# A minibinder against a GntR family regulator

The binder covers a surface of helices and loops on a GntR family transcriptional regulator from Actinomycetes, where hydrophobic patches lie among charged side chains.

Target sequence, possibly a single domain: MTGGVQRPIKQSEIVARAITDQIVNEALAEGTRLPNERQMLDTYKVGRSTLREALRLLESRGILTIRAGRDGGPIVRQPRAADLGEALTLLMQYQDVPFSKLFEARQALEPMLARMAASNIDDETIARLKSINKEITDNIDDRDVFRAKNVEFHEVIAAAANSPVLELLTAMLESVADGLAFGVVAGDFTHQHRTNAIKAHERIIKALAARSAEAAEKEMRRHLDEGNKAWKAAYRDLPRRPWAASMAASGRNGF

Starting binder: MKTDEELREILFRNLRDYMIEDEGAESDDSISDEEWLLSNGFTEKDLEDEAQAFKKVYLWDNR

Predicted complex (target, then binder):
């Protein structure tokens, strides 16, 4: 009978929940070695196959890793935004979503986060943003420092928005772009563009210090639009696969 | 599929054109695009990093 039968909760799921609860309740840090298989069998009073299935479930959920070898076993792992980024990457590739759509999502979210940050930001965080921008300025010819500090600038603003789910979503998007390309360029190609970014950061900081939600949103949007122009110029003529016939057979087309 | 060299050629032309058209840099048709970029503020590492990024986006859009 379809739809009317409720599946019982498997023993392996019950054990997986118990291990998760222990990790959380004891606040076990990343890298902590969990008890060995024999000890866990004694604790949970289950069969070996049930325990191994529970551990595989937890590994697939990113809560632990299984280290091979004589001194191996389950090691606590904390979930990261990058785990969500890997899932998003798979979905985007499966649905044939162009890479450029990551920037569209970012451009929708980050101006709003800057707007929200203006209401919540404290003086310590403003001083931190100024310090980051000074470090960018002092190292303008080091593209690696520029990129890392530019990312940090945007992350600090997103955190100041006090919107945990939106902050997690932006971190997820960054992990896709960062993990895929490393050189997904936010408009840092030339010294002139890096100089312009520093000035844009100053205008954003000024809006945040004034607690102006409207100005913060506007200046962040302007900043991202400037980066998008540079990216479009560098990535124009990027060849795209012209194929559409097999996608039409599946009832799907490229985005 | 484009080769690594073909992708580099596309990217380096685009970067050169951006600097000339949008930033007012001086053109020089007597040297390659790569040589031009190296004489206009890029290091070999910079160009390799940008080429790898360009290739990753290409592979994403052409999988």
């Amino acid at each position: 009978m379809t739809g009317g039968v409720q599946r019982p909760i498997k023993q392996s799921e019950i054990v997986a929940r118990a291990i998760t609860d222990q990790i959380v309740n004891e606040a076990l840090a990343e890298g902590t070695r969990l008890p060995n298989e024999r000890q866990m069998l004694d604790t949970y009073k289950v069969g070996r196959s049930t325990l191994r299935e529970a551990l595989r479930l937890l590994e697939s959920r990113g809560i632990l890793t299984i280290r091979a070898g004589r001194d191996g076993g389950p090691i606590v792992r904390q979930p990261r935004a990058a785990d969500l980024g890997e899932a998003l990457t798979l979905l985007m590739q499966y649905q044939d979503v162009p890479f450029s759509k990551l920037f569209e999502a970012r451009q929708a979210l980050e101006p709003m986060l800057a707007r929200m940050a203006a209401s919540n930001i404290d003086d310590e965080t403003i001083a931190r943003l100024k310090s980051i921008n000074k470090e960018i300025t002092d190292n303008i010819d080091d593209r690696d420092v520029f990129r890392a500090k530019n990312v940090e600038f945007h992350e600090v603003i997103a955190a100041a928005a006090n919107s945990p789910v939106l902050e997690l979503l932006t971190a997820m998007l960054e992990s896709v772009a960062d993990g895929l390309a490393f050189g997904v360029v936010a408009g840092d190609f030339t010294h002139q563009h890096r100089t312009n970014a520093i000035k844009a950061h100053e205008r954003i900081i000024k809006a945040l210090a004034a607690r102006s939600a409207e100005a913060a949103e506007k200046e962040m949007r302007r900043h991202l639009d400037e980066g998008n122009k540079a990216w479009k110029a560098a990535y124009r003529d990027l060849p795209r696969r012209p194929w559409a016939a097999s996608m039409a057979a599946s009832g799907r087309n490229g985005f | 599929m484009k080769t690594d060299e073909e992708l580099r050629e596309i990217l380096f032309r685009n970067l050169r054109d951006y600097m000339i058209e949008d930033e007012g840099a001086e053109s020089d048709d007597s040297i390659s695009d790569e040589e031009w970029l190296l004489s206009n503020g890029f290091t070999e590492k910079d160009l390799e990093d940008e080429a790898q990024a360009f290739k990753k986006v290409y592979l994403w859009d052409n999988r």

Residues numbered up to 63 below are the binder's, and higher numbers are the target's. Every structure and binding outcome here is computed, not measured. Each mutant is compared with the working design, the best so far, and its changes are discarded unless it is predicted to bind better.

## Contacts from helices 1 and 3

Gain, loss or no change from F54L/R63L?

Prediction: Loss. Leu54 still rests against Tyr235 and Leu238, but Leu63 gives up arginine's salt bridge with Asp96 and hydrogen bond to the Gln93 backbone. Either the smaller side chain at 54 or the lost polar contacts could be responsible.

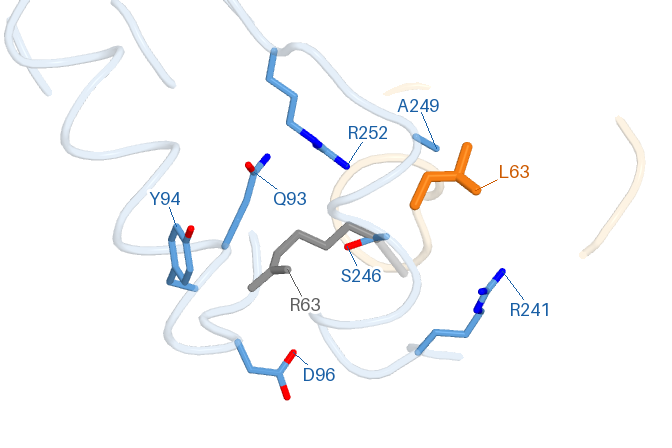
R63L near Gln93, Asp96 and Arg241, with the old side chain gray, the new one orange and target residues blue. Here and below, any dashes link polar atoms that lie close in one sampled model; the text counts only contacts that most of the models share.

How does L15Q compare with the working design in affinity?

Prediction: It matches it closely. Glutamine lies against Phe189 as leucine does, suggesting that this helix 1 position tolerates a polar side chain of similar size.

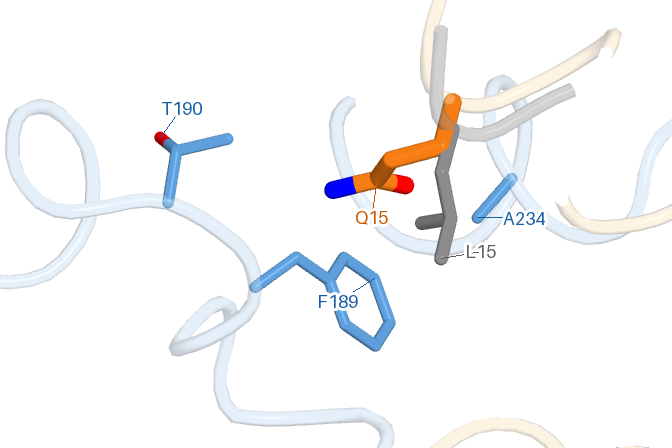
L15Q beside Phe189, Thr190 and Ala234.

Is the binder worse after L11M/Y18D/D61A/R63E?

Prediction: Yes, far worse, and the mutant has no reliable placement on the target. It removes Tyr18's ring from Thr190, Ala230 and Ala233, along with the Asp61–Arg240 and Arg63–Asp96 salt bridges. No single change can be blamed.

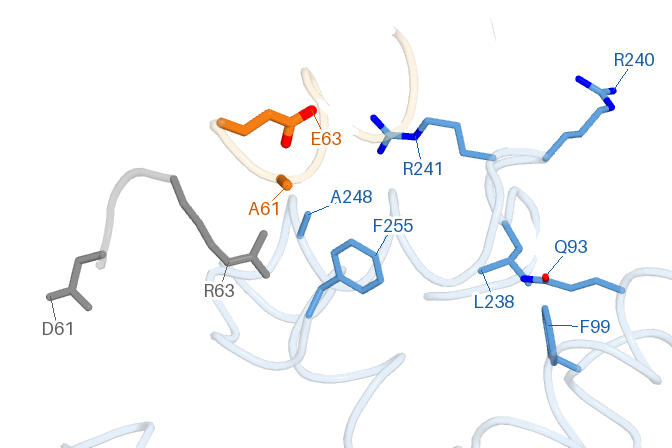
R63E and D61A with Gln93, Phe99, Arg240 and Arg241.

Is N14Y/F54M bad news for binding?

Prediction: Yes, it is bad news. Asn14, in helix 1, hydrogen-bonds to Arg236 and the Ala234 backbone, whereas tyrosine only packs against Phe189, Ala233 and Ala234. The Asp17–Arg236 salt bridge also goes. Met54 keeps phenylalanine's partners, so position 14 is the likelier cause.

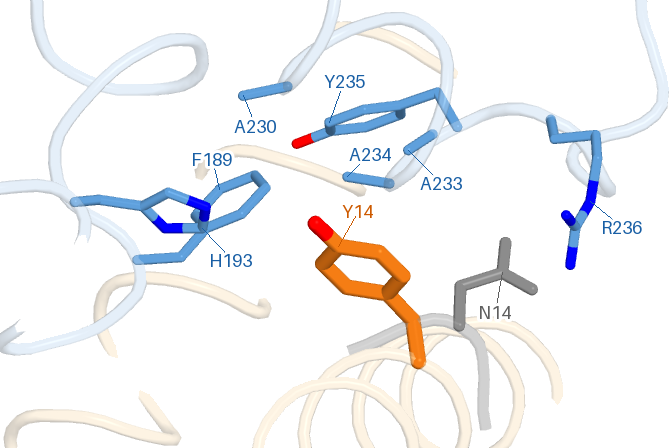
N14Y among Phe189, Ala233, Ala234 and Arg236.

## Along helix 3

Does D49Y impair binding?

Prediction: No, it improves binding, and this mutant becomes the working design. Asp49 sits close to the like-charged Asp144, while tyrosine is neutral and lies against Arg143. Relief of repulsion and the added packing plausibly both help.

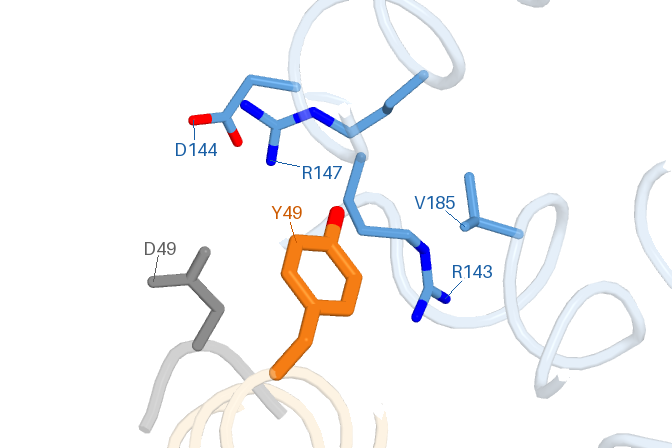
D49Y near Arg143, Asp144 and Arg147.

Does binding get worse or better with D17E/F42R/V57G/N62G?

Prediction: Much worse, most likely, and the binder shifts position. Glu17 keeps the Arg236 salt bridge, and Arg42 trades packing on Phe189 for a hydrogen bond to its backbone. Gly57 abandons valine's hydrophobic contacts with Phe99 and Leu238, and Gly62 loses the hydrogen bonds to the Pro239 and Arg241 backbones. Glycines also tend to destabilize helices, making these two the leading suspects.

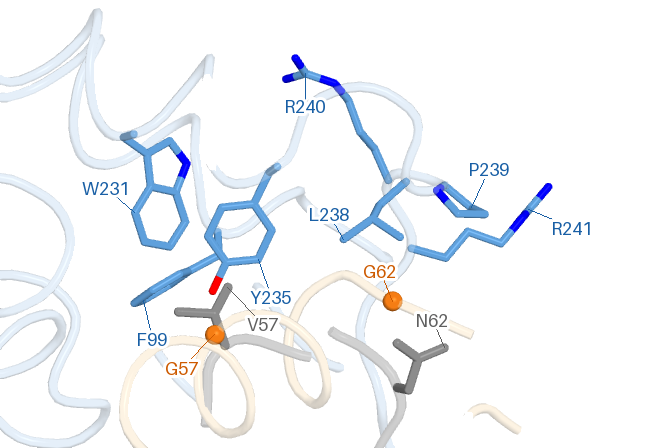
V57G and N62G with Phe99, Tyr235, Leu238, Pro239 and Arg241.

Gain, loss or no change from K56R?

Prediction: Essentially no change. Arginine keeps lysine's charge and its contact with Leu180. It adds a hydrogen bond to the Ala177 backbone, but Tyr18 loses some packing, so an extra bond need not mean a net gain.

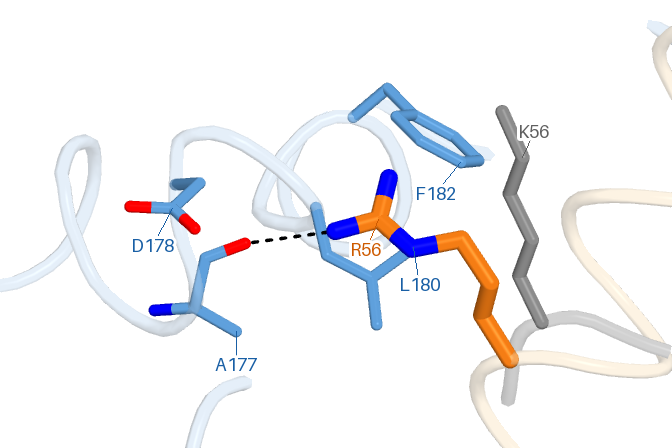
K56R beside Ala177 and Leu180.

## Around Ala234 and Arg236, and the ends of the binder's helices

How does N14D/E50L compare with the working design?

Prediction: It falls short. Asp14 gains a salt bridge with Arg236, but loses the Ala234 hydrogen bond and brings negative charge close to Asp237. In helix 3, Leu50 still touches Phe189 but forfeits glutamate's salt bridge with Arg143. Either change could be costly.

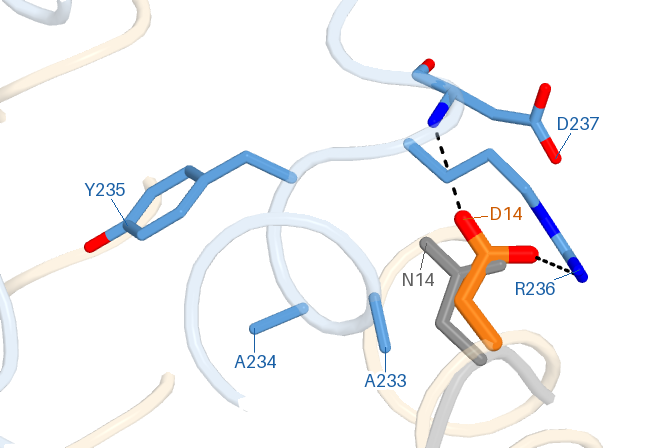
N14D near Ala234, Arg236 and Asp237.

Is the binder worse after N14F?

Prediction: Yes, far worse, with no dependable bound arrangement. This change stands alone, so position 14 clearly matters in the models. The ring is bulky and cannot make asparagine's hydrogen bonds, which may explain the loss.

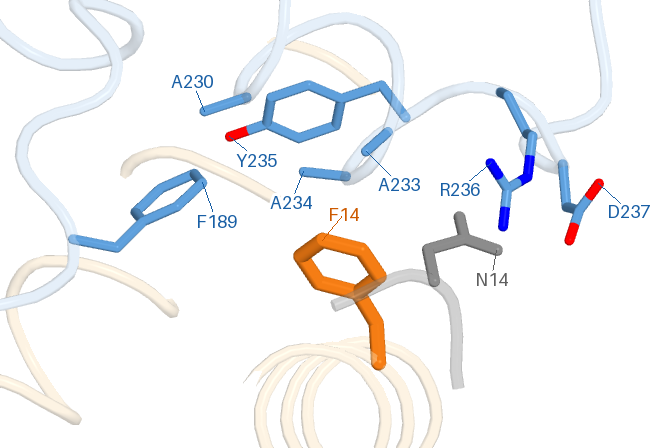
N14F with Phe189, Ala234, Arg236 and Asp237.

Is N14K/Y49E bad news for binding?

Prediction: Yes, very bad news. Lys14 bonds to the Arg236 backbone but no longer to Ala234, and the Asp17–Arg236 salt bridge disappears. Glu49 pairs with Arg143 and Arg147, yet puts negative charge back beside Asp144. The new salt bridges apparently do not offset the combined costs.

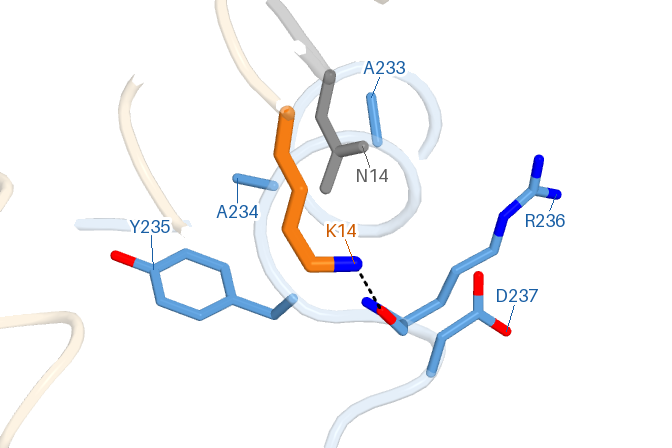
N14K near Ala234, Arg236 and Asp237.

Does N14D/D61S/N62E/R63H impair binding?

Prediction: Yes, severely, and no trustworthy complex emerges. The mutant replaces Asn14 together with the residues that hydrogen-bond to the backbones of Phe99, Pro239 and Arg241. Disturbing two separate patches at once may be too much.

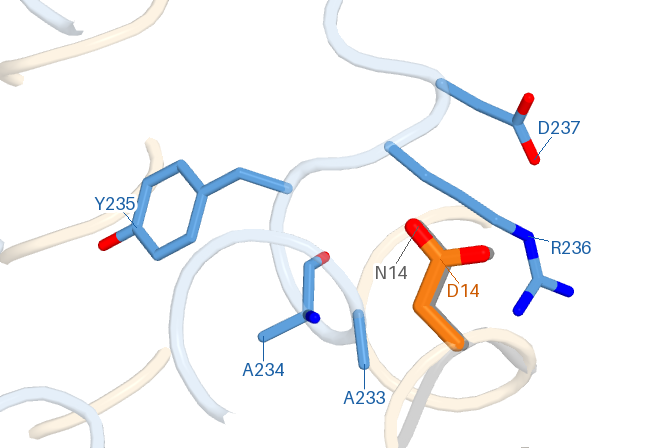
N14D, laid onto the working design's pose, near Ala234, Arg236 and Asp237.

Does binding get worse or better with E23S/A53L/Y58L/R63D?

Prediction: Worse, most likely. Ser23, in helix 1, loses glutamate's hydrogen bond to His193, and the terminal Asp63 lets go of Gln93. Leu58 retains tyrosine's partners, Leu238 and Pro239, while Leu53 reaches Val184. The lost contacts may outweigh that addition.

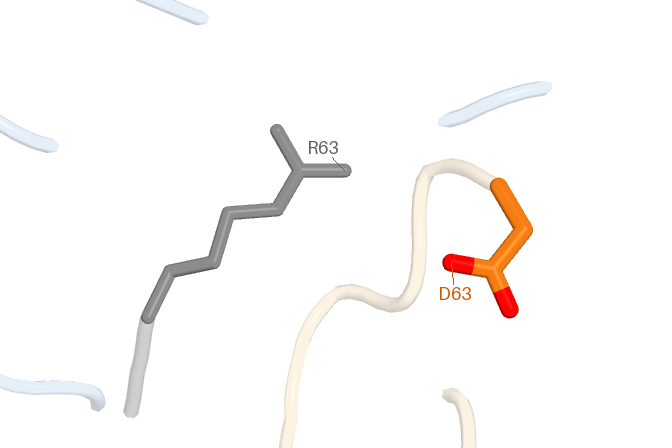
R63D, with the old binder laid onto the new pose and no target residue near enough to draw.

Gain, loss or no change from N14Q?

Prediction: Loss. Glutamine keeps the hydrogen bond to the Ala234 backbone but merely rests against Arg236. Since it offers the same amide one carbon farther out, the site appears to select for length as well as chemistry.

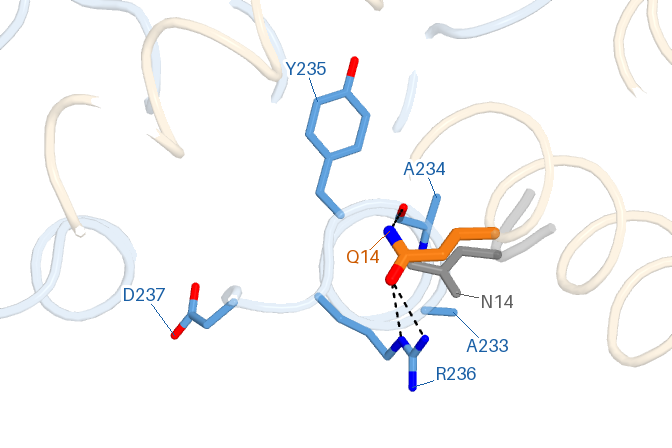
N14Q beside Ala234 and Arg236.

## The patches at Phe99 and Phe189

How does F42M/W60Y compare with the working design?

Prediction: It outperforms it, and both changes are carried forward. Met42, in the loop before helix 3, keeps the contacts with Phe189 and Thr190, and neighboring Gly41 gains a backbone hydrogen bond with His191. Tyr60 stays against Thr89 and Phe99 but loses tryptophan's contact with Met92. Flexible methionine may let the loop settle closer, though neither change is tested alone.

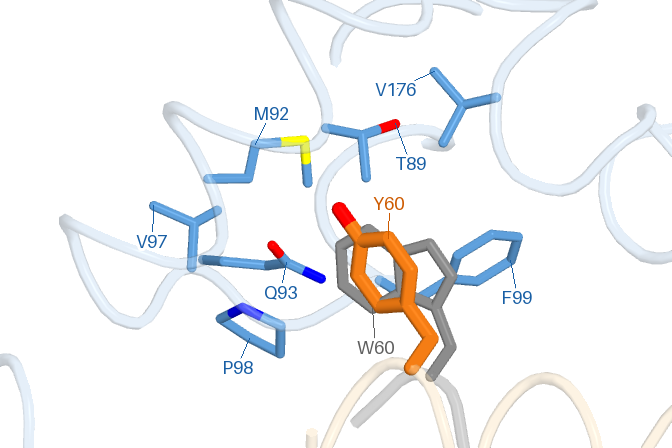
W60Y among Thr89, Met92, Phe99 and Val176.

Is the binder worse after K56F/Y60F?

Prediction: Yes, it binds worse. Phe56 touches Gly179 instead of Leu180, and the Gly41–His191 bond is lost. Phe60 gives up tyrosine's hydroxyl but adds packing on Met92 and Val176, so the contacts do not settle which change hurts.

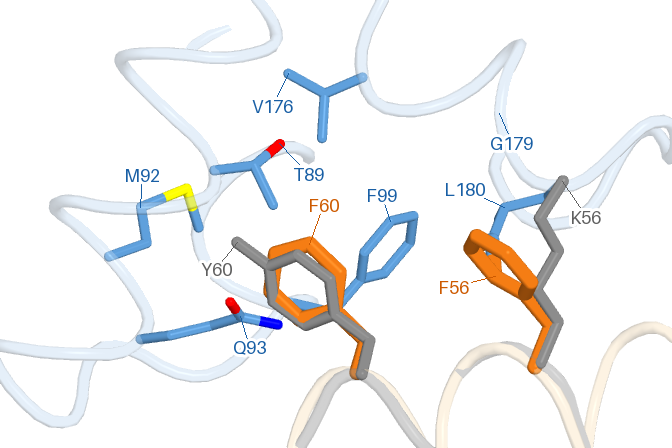
Y60F and K56F with Thr89, Met92, Phe99, Gly179 and Leu180.

Is D17E/M19L/D61L/N62Q bad news for binding?

Prediction: No, it is good news, and all four changes enter the working design. Asp17 has by now no steady target contact, and the longer glutamate restores the Arg236 salt bridge. Leu19 touches Thr190 as methionine does. Leu61 exchanges a hydrogen bond to the Phe99 backbone for packing against Phe99, Leu238 and Arg240, while Gln62 still bonds to Pro239 and Arg241. Leucine plausibly suits this partly hydrophobic patch, but its share of the gain is unknown.

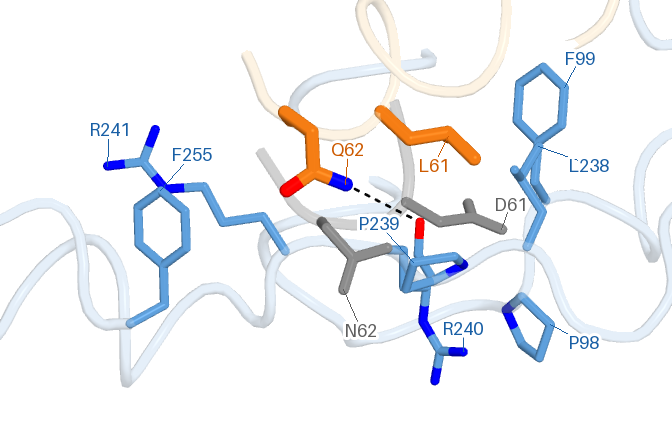
D61L and N62Q with Phe99, Leu238, Pro239, Arg240 and Arg241.

## Helix 1 beside Tyr235

Does L11Y impair binding?

Prediction: Yes, greatly. Leucine only grazes Ala234, whereas tyrosine presses against Ala234 and Tyr235. Meanwhile the Leu19–Thr190 contact, the Asp22–Lys229 salt bridge and the Gly41–His191 bond all vanish. The larger ring may nudge helix 1 out of place.

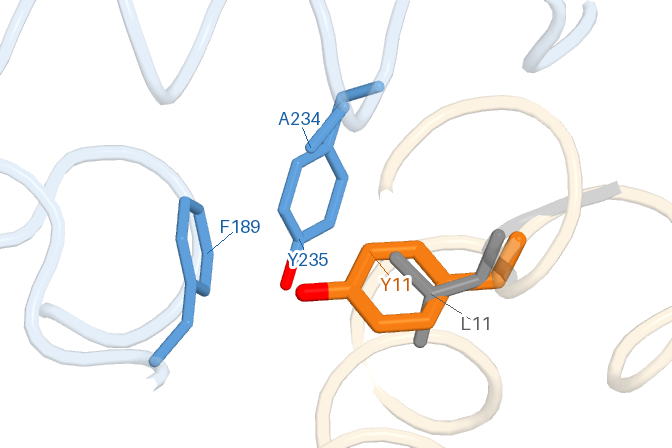
L11Y near Phe189, Ala234 and Tyr235.

## The whole interface

The best design carries D17E/M19L/F42M/D49Y/W60Y/D61L/N62Q and is predicted to bind far better than the starting binder, with a confidently modelled interface.

Final binder: MKTDEELREILFRNLREYLIEDEGAESDDSISDEEWLLSNGMTEKDLEYEAQAFKKVYLYLQR

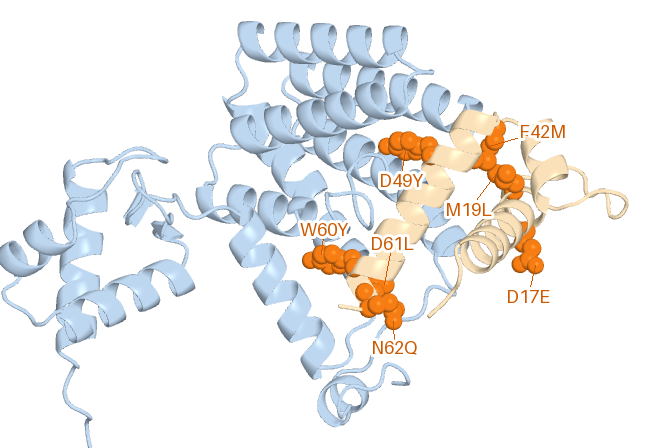
The final complex, with the target pale blue, the binder pale orange and side chains that differ from the start as orange spheres.

On helix 1, the predictions favor asparagine at 14, whose short amide bonds to Ala234 and Arg236. The best design supports it with Tyr18 packing and with acids at 17 and 22 facing Arg236 and Lys229. In the loop, Met42 covers Phe189 and Thr190.

On helix 3, they favor neutral tyrosine at 49, against Arg143 and Arg147, with acids at 46 and 50 supplying salt bridges. Phe54, Val57, Tyr58, Tyr60 and Leu61 cover the hydrophobic surface around Phe99, Tyr235 and Leu238, and an amide at 62 bonds to the Pro239 backbone. Most of these preferences come from combined changes or retained contacts, so they are less certain than those at 14 and 49.

The predictions tolerate glutamine at 15 and arginine at 56. They argue against replacing Asn14, placing a bulky ring at 11 or putting an acid at 49 beside Asp144, and more tentatively against glycines in helix 3 or removing Arg63.